The target was 2-amino-4-hydroxy-6-hydroxymethyldihydropteridine diphosphokinase from Candidatus Schneideria nysicola.

Target sequence: MKRIYLSLGSNIANPEYQINTALKAISDLPNTNLIASSSWYRSRPMGPQNQPDFLNIVVMLDTSLKPQILLDYIQKIEIQQGRIRQQRWGPRSIDIDILLFGEDRIKNSRLIIPHYDMYNRLFVLYPLYELDYPMNLLQKEKIKKRLIQDFNTLQYWDNIHRLCYYN

Starting binder: SEEEVKKLKRALELMLDLIEEIGEYLEKKLKKAKAAGKKGKKAIKEIKKNMKQAKKFRGAIIKYYEALIKAAA

In silico complex, binder last:
């Protein structure tokens, strides 16, 4: 099994419900164990400001699924949750990104691992730091410095007791 | 389980350390902004909002940490 990290985000259609629904679906994937889920982080949209704030978590899994197969399952979850609330060109009710897949490095038309933008996203970096994601010392210090310097009122979690480690 | 408690405790300690360093950084920024006079006025307001949020975050971490220690005893 490989240790993997996903980000889950939502800003419409009851974001807490959408994240919990996706988390349940992820925990039910074949050959996959949910190990931990981070606290919840709230942030303003990166693009147009005329949409609601996002809720984000990072989840830690162990899986024997291959990266492309995991992506197929993830895309099915997103479609199922999007099709319930969205029929056309609307914002997504749930976004699920593969951040890290063991130590794998993948770069093709479908999938880039490590995720191409994860190190620019504070709403990913705070929960990753919380989960004690293994990094080399130089990278860890750079990320920590950035988390300290860029802290603001829109990058926080609602409730610390949402941090969970599972059997 | 005892192992889950250890992992939760470690995560809370990491976040507590992080929030303490955030607090120290914000205090330094506030000192600089105050020294800037009128130019620092907007920054002071924003820094104070961030300090309030950091204090809430710290309080939540400590509360959960104390509850975790009591439940493990």
């Amino acid at each position: 099994m490989k240790r993997i990290y996903l980000s889950l985000g939502s800003n419409i259609a009851n974001p807490e419900y959408q994240i919990n629904t996706a988390l349940k679906a992820i925990s039910d994937l074949p050959n996959t164990n949910l190990i931990a889920s981070s606290s919840w982080y709230r942030s303003r949209p990166m693009g147009p400001q005329n949409q609601p704030d996002f809720l984000n978590i990072v989840v830690m899994l162990d899986t024997s699924l291959k990266p492309q197969i995991l992506l197929d399952y993830i895309q099915k979850i997103e479609i199922q949750q999007g099709r319930i609330r969205q029929q056309r060109w609307g914002p997504r009710s749930i976004d699920i990104d593969i951040l890290l897949f063991g130590e794998d490095r993948i770069k093709n038309s479908r999938l880039i691992i490590p995720h191409y933008d994860m190190y620019n996203r504070l709403f990913v970096l705070y929960p990753l730091y919380e989960l004690d994601y293994p990094m080399n010392l130089l990278q860890k210090e750079k990320i920590k410095k950035r988390l300290i310097q860029d802290f603001n009122t829109l990058q926080y979690w609602d409730n610390i007791h949402r941090l969970c480690y599972y059997n | 389980s005892e192992e889950e408690v250890k992992k939760l405790k470690r995560a809370l300690e990491l976040m507590l350390d992080l929030i303490e360093e955030i607090g120290e950084y914000l205090e330094k920024k506030l000192k600089k902004a105050k020294a800037a006079g009128k130019k620092g006025k907007k920054a002071i307001k924003e820094i104070k909002k961030n300090m309030k949020q950091a204090k809430k975050f710290r309080g939540a971490i400590i509360k959960y940490y104390e509850a975790l220690i009591k439940a493990a005893a």

Every structure and every effect on binding described here was computed, so each is a plausible estimate rather than a measurement.

The first variant, R10H/L18K/I19F, was far inferior to the starting design by the score, and the model could not place it with confidence. On the binder's first helix, R10 had formed a salt bridge with target D132, I19 had touched target F151, and L18 had nestled among target Y126, Y129, L147 and I148. Putting a charge into that hydrophobic cluster was probably costly, though the three edits could not be separated. The starting design stayed the running best, to be replaced only by a superior variant.

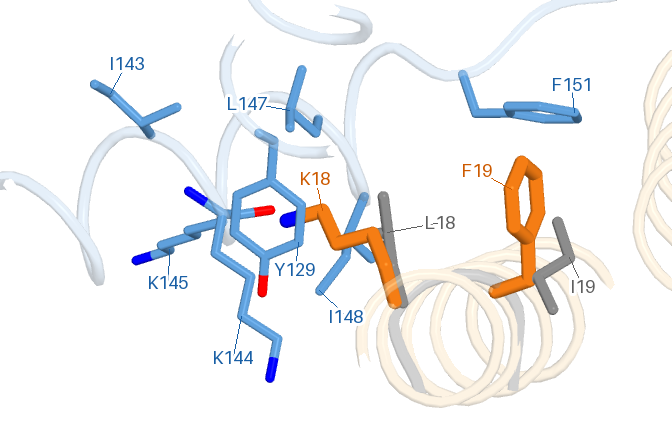
L18K/I19F laid onto the starting pose near target Y129, L147, I148 and F151, with old side chains gray, new ones orange and target residues blue. The close-ups each come from a single predicted structure, whose polar contacts are dashed; a bond that most other predictions lack is treated as absent in the text.

L14F/A60G was expected to hurt binding severely, and it too gave no reliable pose. Binder L14 had rested against target D132, and A60, on the second helix, against target I160. The ring may have been too bulky, while glycine removed a contact methyl group and tends to destabilize helices.

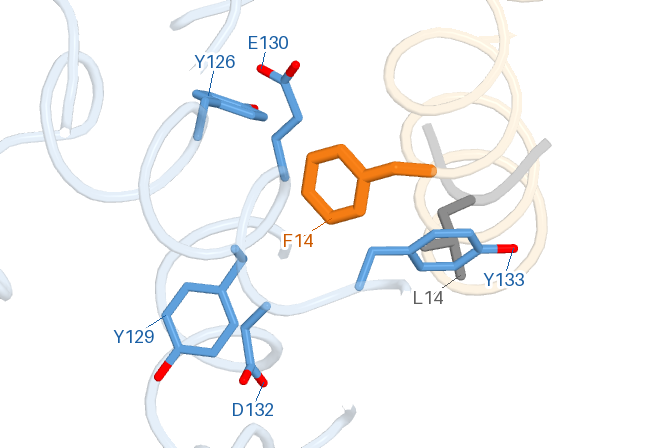
L14F beside target Y129, E130 and D132.

With L14E/Y25F, the modelled interface deteriorated. The new glutamate formed a salt bridge with target K140 but also sat near the negative charge of target D132, and binder D17 lost its bridge to target K144. Binder F25 kept the tyrosine's packing on target I148 and Q149, so the glutamate seemed the likelier cause.

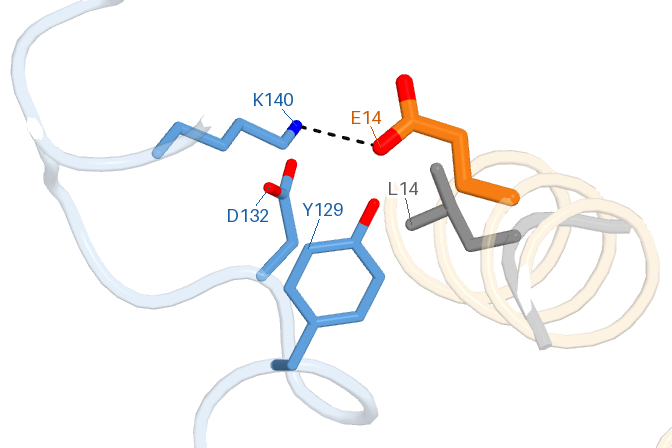
L14E with target Y129, D132 and K140.

L18A/E21Q proved far inferior by the score, with no dependable pose. Alanine was presumably too short to fill the leucine's place in the target's hydrophobic cluster. Glutamine also removed the charge that had paired binder E21 with target K144.

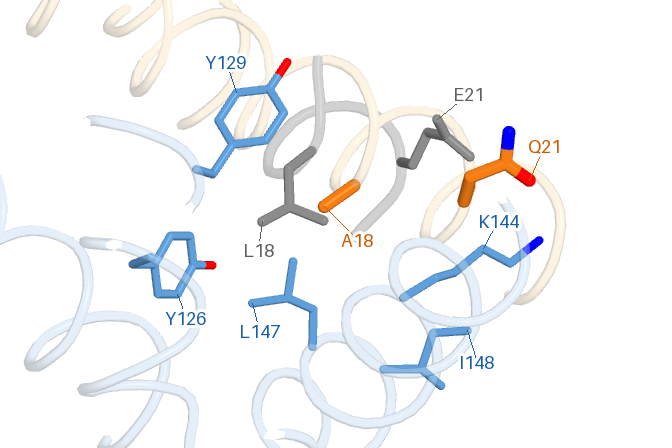
L18A/E21Q near target Y126, Y129, K144, L147 and I148.

L8I/A60V made the modelled interface deteriorate sharply. Binder L8 had touched target L163 and Y165, whereas isoleucine reached only Y165, and position 60 traded target I160 for N159. Both new side chains branch close to the backbone, which suits helices less well and may have compounded the lost hydrophobic contact.

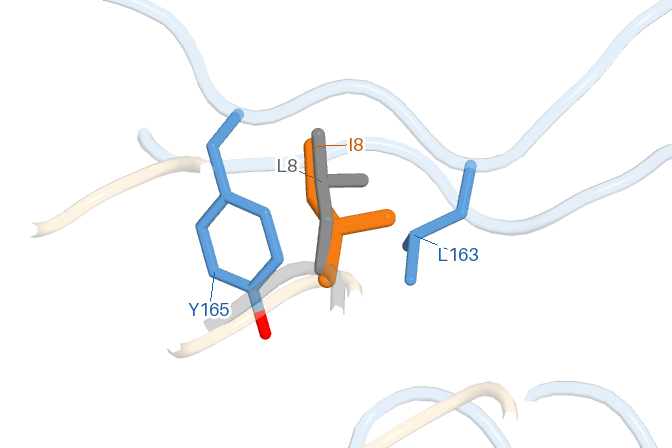
L8I next to target L163 and Y165.

A11S/Q53K/Y64R was expected to help, and became the running best. Where binder A11 had only grazed the target, serine hydrogen-bonded to target Y165 and the backbone of E130. Binder K53 kept the glutamine's packing on target F151 and bonded to the backbone of L154. Binder R64, replacing a tyrosine that had lain on target I160 and H161, bonded to the backbone of I160 and L163. All three edits supplied donors suited to exposed backbone carbonyls, a plausible reason for the gain, though none could be credited alone.

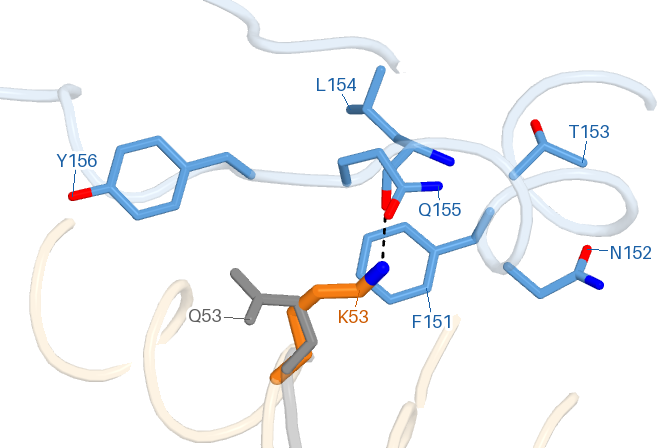
Q53K alongside target F151, L154 and Y156.

M15F/I19M/L26F fell far below the new running best by the score. Binder M15 had packed on target E130 and W157, while phenylalanine met Y129 and E130 instead. Binder M19 still touched target F151, and position 26 remained marginal. The rigid ring at 15 may have fitted less well than flexible methionine, and binder E4 also lost its hold on the target's C-terminal tail.

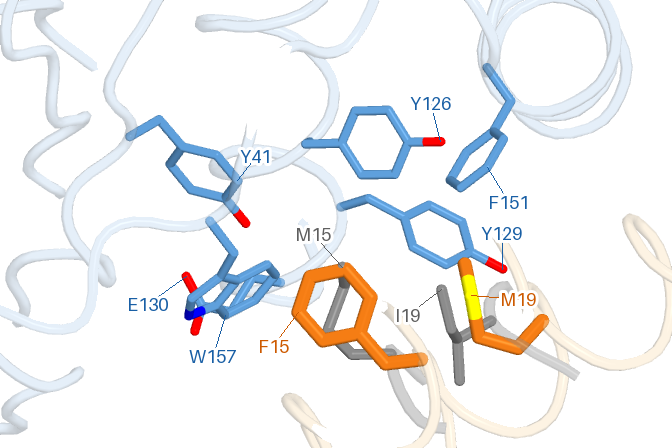
M15F/I19M among target Y129, E130, F151 and W157.

Under K7M/F57D/I61M, the modelled interface deteriorated. Binder F57 had packed against target F151, Y156 and W157, an aromatic surface poorly suited to aspartate, which only brushed F151. Methionine at 61 lost the isoleucine's contact with target I160, and methionine at 7 lost the lysine's with target Y165. The thinner packing probably explained the decline.

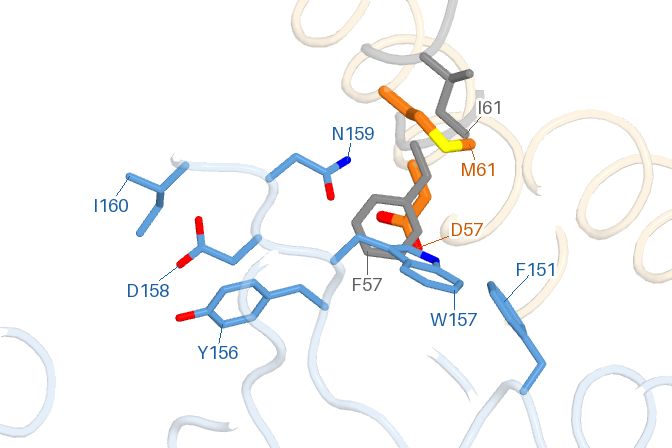
F57D/I61M facing target F151, Y156, W157 and I160.

E21Q/K63E left the score essentially unchanged and was not carried forward. Binder Q21 gave up the salt bridge to target K144 but still packed on I148, while position 63 went from no steady contact to skimming target H161. The bridge thus looked dispensable, suggesting that L18A had done most of the damage when paired with E21Q earlier.

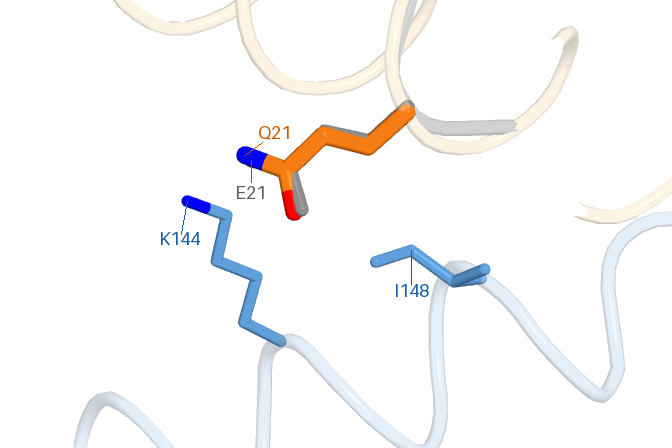
E21Q with target K144 and I148.

With K7R/E21Q, the modelled interface improved, and this variant became the running best. Binder K7 had touched target Y165, near the like charge of target R3. Arginine instead packed on target I35 and M60 and hydrogen-bonded to the I35 backbone, while binder Q21 again kept only target I148. The pose shifted: binder F57 reached target Y41 and binder R64 bonded to the backbone of target S37 and S38, though binder E4 lost contacts with the tail. Arginine's longer reach was the likelier contributor, but it was not tested alone.

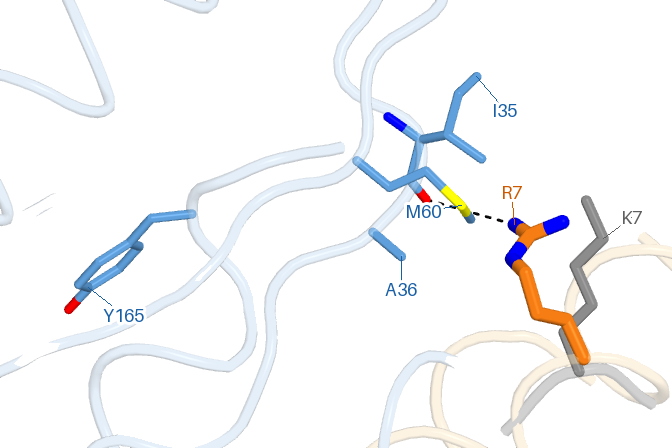
K7R near target I35, A36, M60 and Y165.

R10Y/I22V was expected to hurt. Tyrosine still touched target D132 but could not replace the arginine's salt bridge, and valine offered target I148 and F151 a smaller surface than isoleucine had. The binder also moved, losing the Y41, S37 and S38 contacts it had just made on the target.

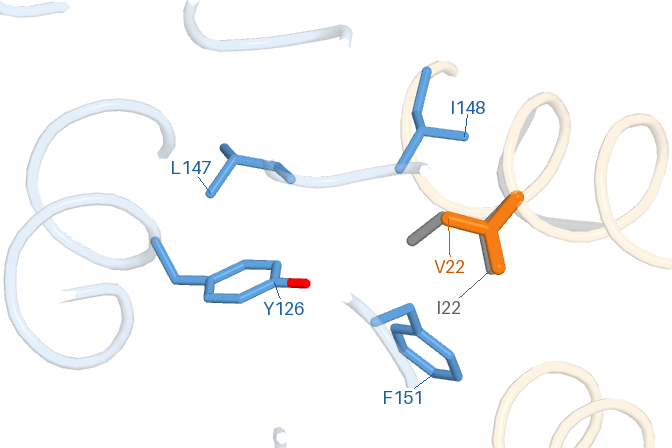
I22V beside target I148 and F151.

Q21E/M51L was inferior by the score, even though glutamate restored the salt bridge to target K144. Neither methionine nor leucine at binder position 51 touched the target steadily. The contacts with target Y41, S37 and S38 again vanished, which may have outweighed the recovered ion pair.

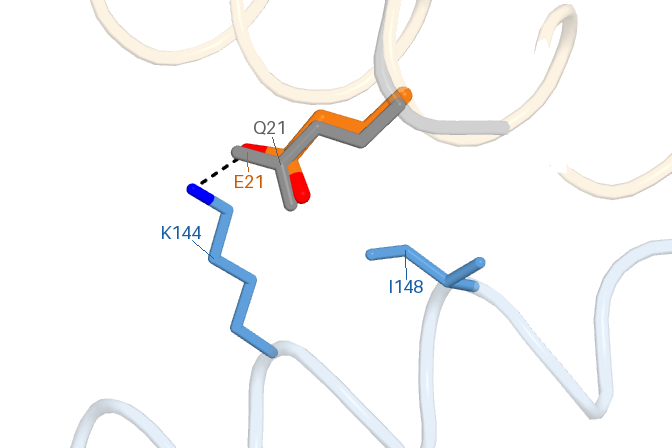
Q21E with target K144 and I148.

S11T/I22Y was expected to hurt greatly, and its placement on the target was uncertain. Threonine added a methyl group where binder S11 had bonded to the backbone of target E130, and tyrosine put a large ring where binder I22 had met target I148 and F151. Crowding at either site was plausible.

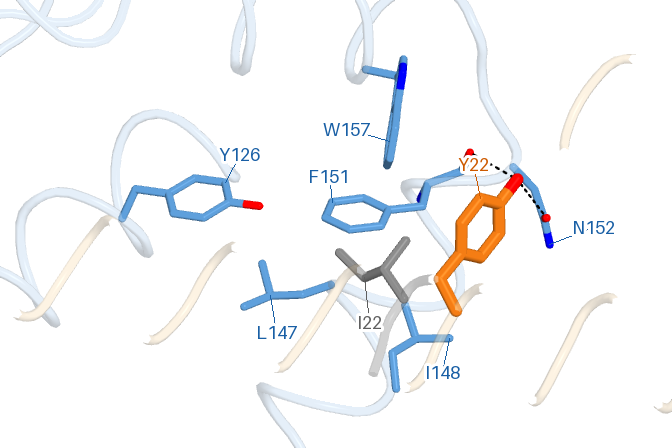
I22Y near target Y126, L147, I148 and F151.

R10L/L14Y/Y65D caused a large deterioration in the modelled interface. Leucine at 10 lost the salt bridge to target D132, and tyrosine at 14 kept D132 but lost target Y129. Binder Y65 had hydrogen-bonded to target E130, whereas aspartate brought a like charge close to it. Together, the edits probably matched this acidic patch poorly.

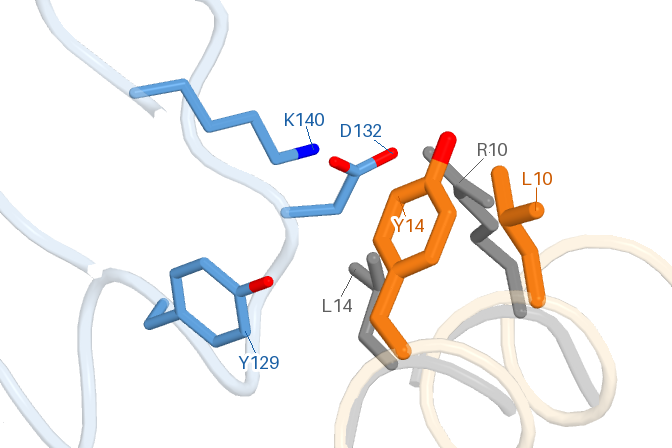
R10L/L14Y around target Y129, D132 and K140.

By the score, I22Y/Y25V was far inferior. Binder Y22 still packed on target I148 and F151, but the short valine at 25 lost Q149 and scarcely reached I148. The pose shifted, with binder K53 and A54 losing their packing on target F151 and binder N50 leaving target N152. The larger residue at 22 may have wedged the second helix away.

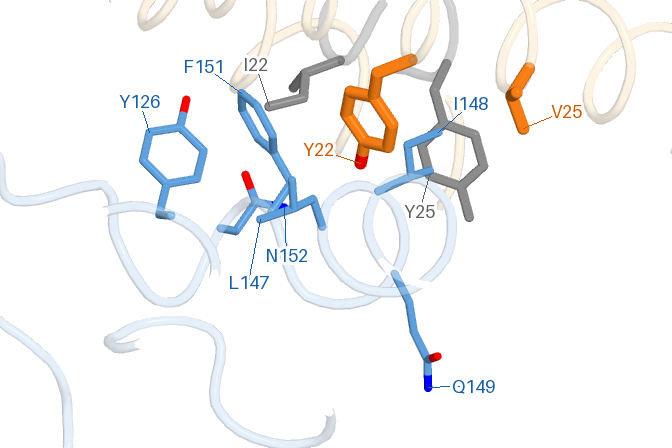
I22Y/Y25V against target I148, Q149, F151 and N152.

L18Q/Q21W was expected to hurt heavily, and no convincing pose emerged. Glutamine put a polar amide into the leucine's hydrophobic site, and tryptophan added considerable bulk beside target I148. Charged, small and polar replacements for binder L18 had now all had this result, though always alongside other edits.

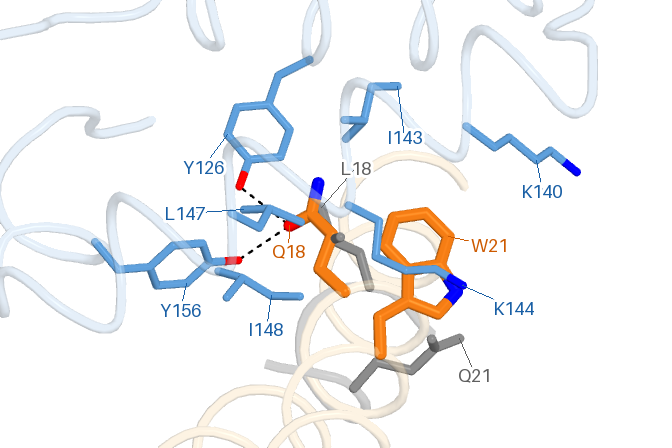
L18Q/Q21W among target Y126, K144, L147 and I148.

With I22W/A67I, the modelled interface deteriorated greatly. Tryptophan kept the contacts with target I148 and F151, but the binder shifted, and its N50, A54 and F57 lost target N152, F151 and Y41, respectively. Binder I67 lacked even the alanine's faint contact with target I160. As with tyrosine, an oversized ring at 22 seemed to displace the second helix.

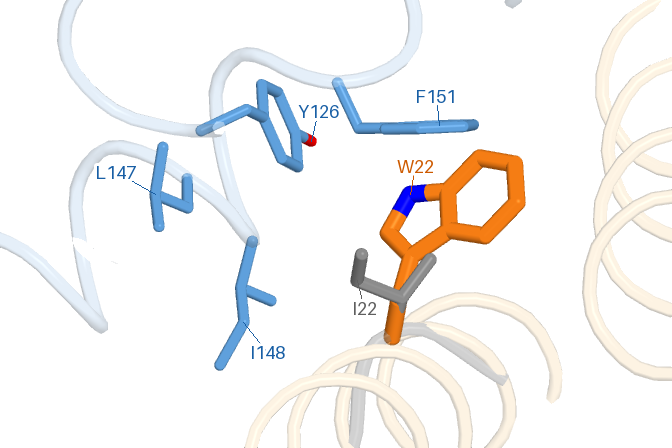
I22W with target Y126, L147, I148 and F151.

S11Y/Y25F came out far inferior by the score. Tyrosine at 11 leaned on target E130 without the serine's backbone hydrogen bond, and the pose changed. Binder F25 again preserved the contacts with target I148 and Q149, so limited room at 11 was the more likely explanation, consistent with the threonine variant.

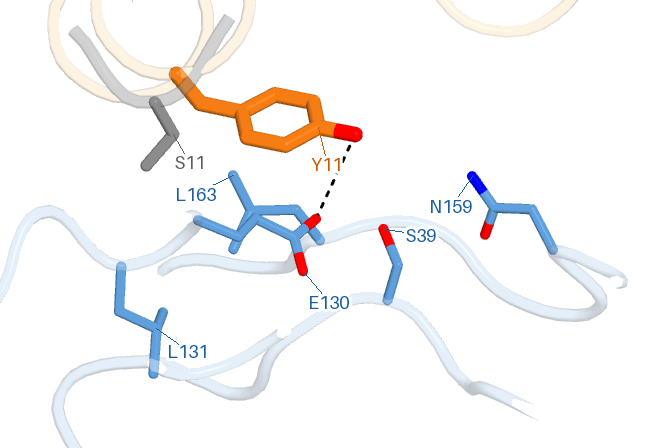
S11Y near target S39, E130, L131 and L163.

E2K/L8Y was expected to hurt. Binder position 2 made no steady target contact before or after. Binder L8 had none in the running best either, but tyrosine reached target R162. The pose moved and the contacts with target Y41, S37 and S38 were lost, so the added contact apparently came at the expense of a better arrangement.

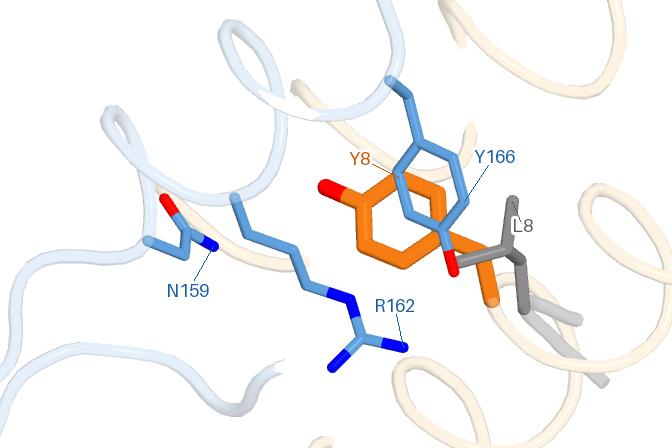
L8Y beside target N159, R162 and Y166.

The overall best design therefore carried K7R/A11S/E21Q/Q53K/Y64R. It was far superior to the start by the score, and its interface was predicted with confidence.

Final binder: SEEEVKRLKRSLELMLDLIEQIGEYLEKKLKKAKAAGKKGKKAIKEIKKNMKKAKKFRGAIIKRYEALIKAAA

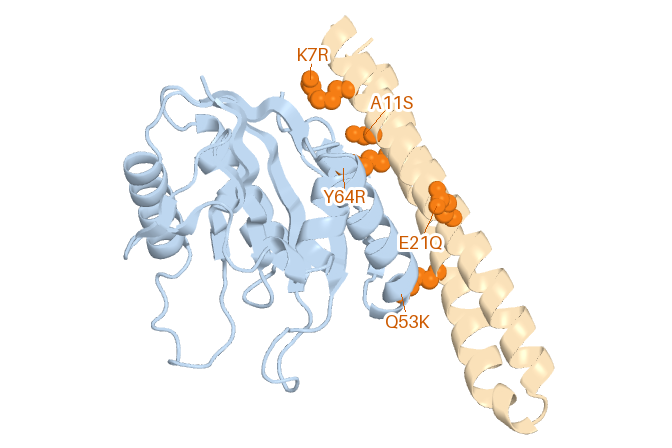
The final complex, with the target pale blue, the binder pale orange and side chains that differ from the start as orange spheres.

The predictions favored a hydrophobic center with closely matched side chains, although most of the evidence came from combined edits. On the binder, that meant leucine at 18 for the target's Y126, Y129, L147 and I148 cluster, isoleucine at 22 for target I148 and F151, and phenylalanine at 57 for target Y41, F151 and Y156. Binder L14, M15, Y25 and I61 extended this packing.

Around that center, they favored hydrogen-bond donors for the target's backbone: binder R7 for I35, a small S11 for E130, K53 for F151, N152 and L154, and R64 for S37 and S38. The target's acidic residues were well served by binder R10 at D132, and by binder R64 and Y65 at E130. Neutral glutamine sufficed at binder position 21, with D17 still pairing with target K144.

The predictions argued against shrinking position 18 or making it polar, against bulky rings at 11, 14 or 22, and against acidic residues at 14, 57 or 65. They favored keeping both helices seated on the target over gaining any single salt bridge or contact.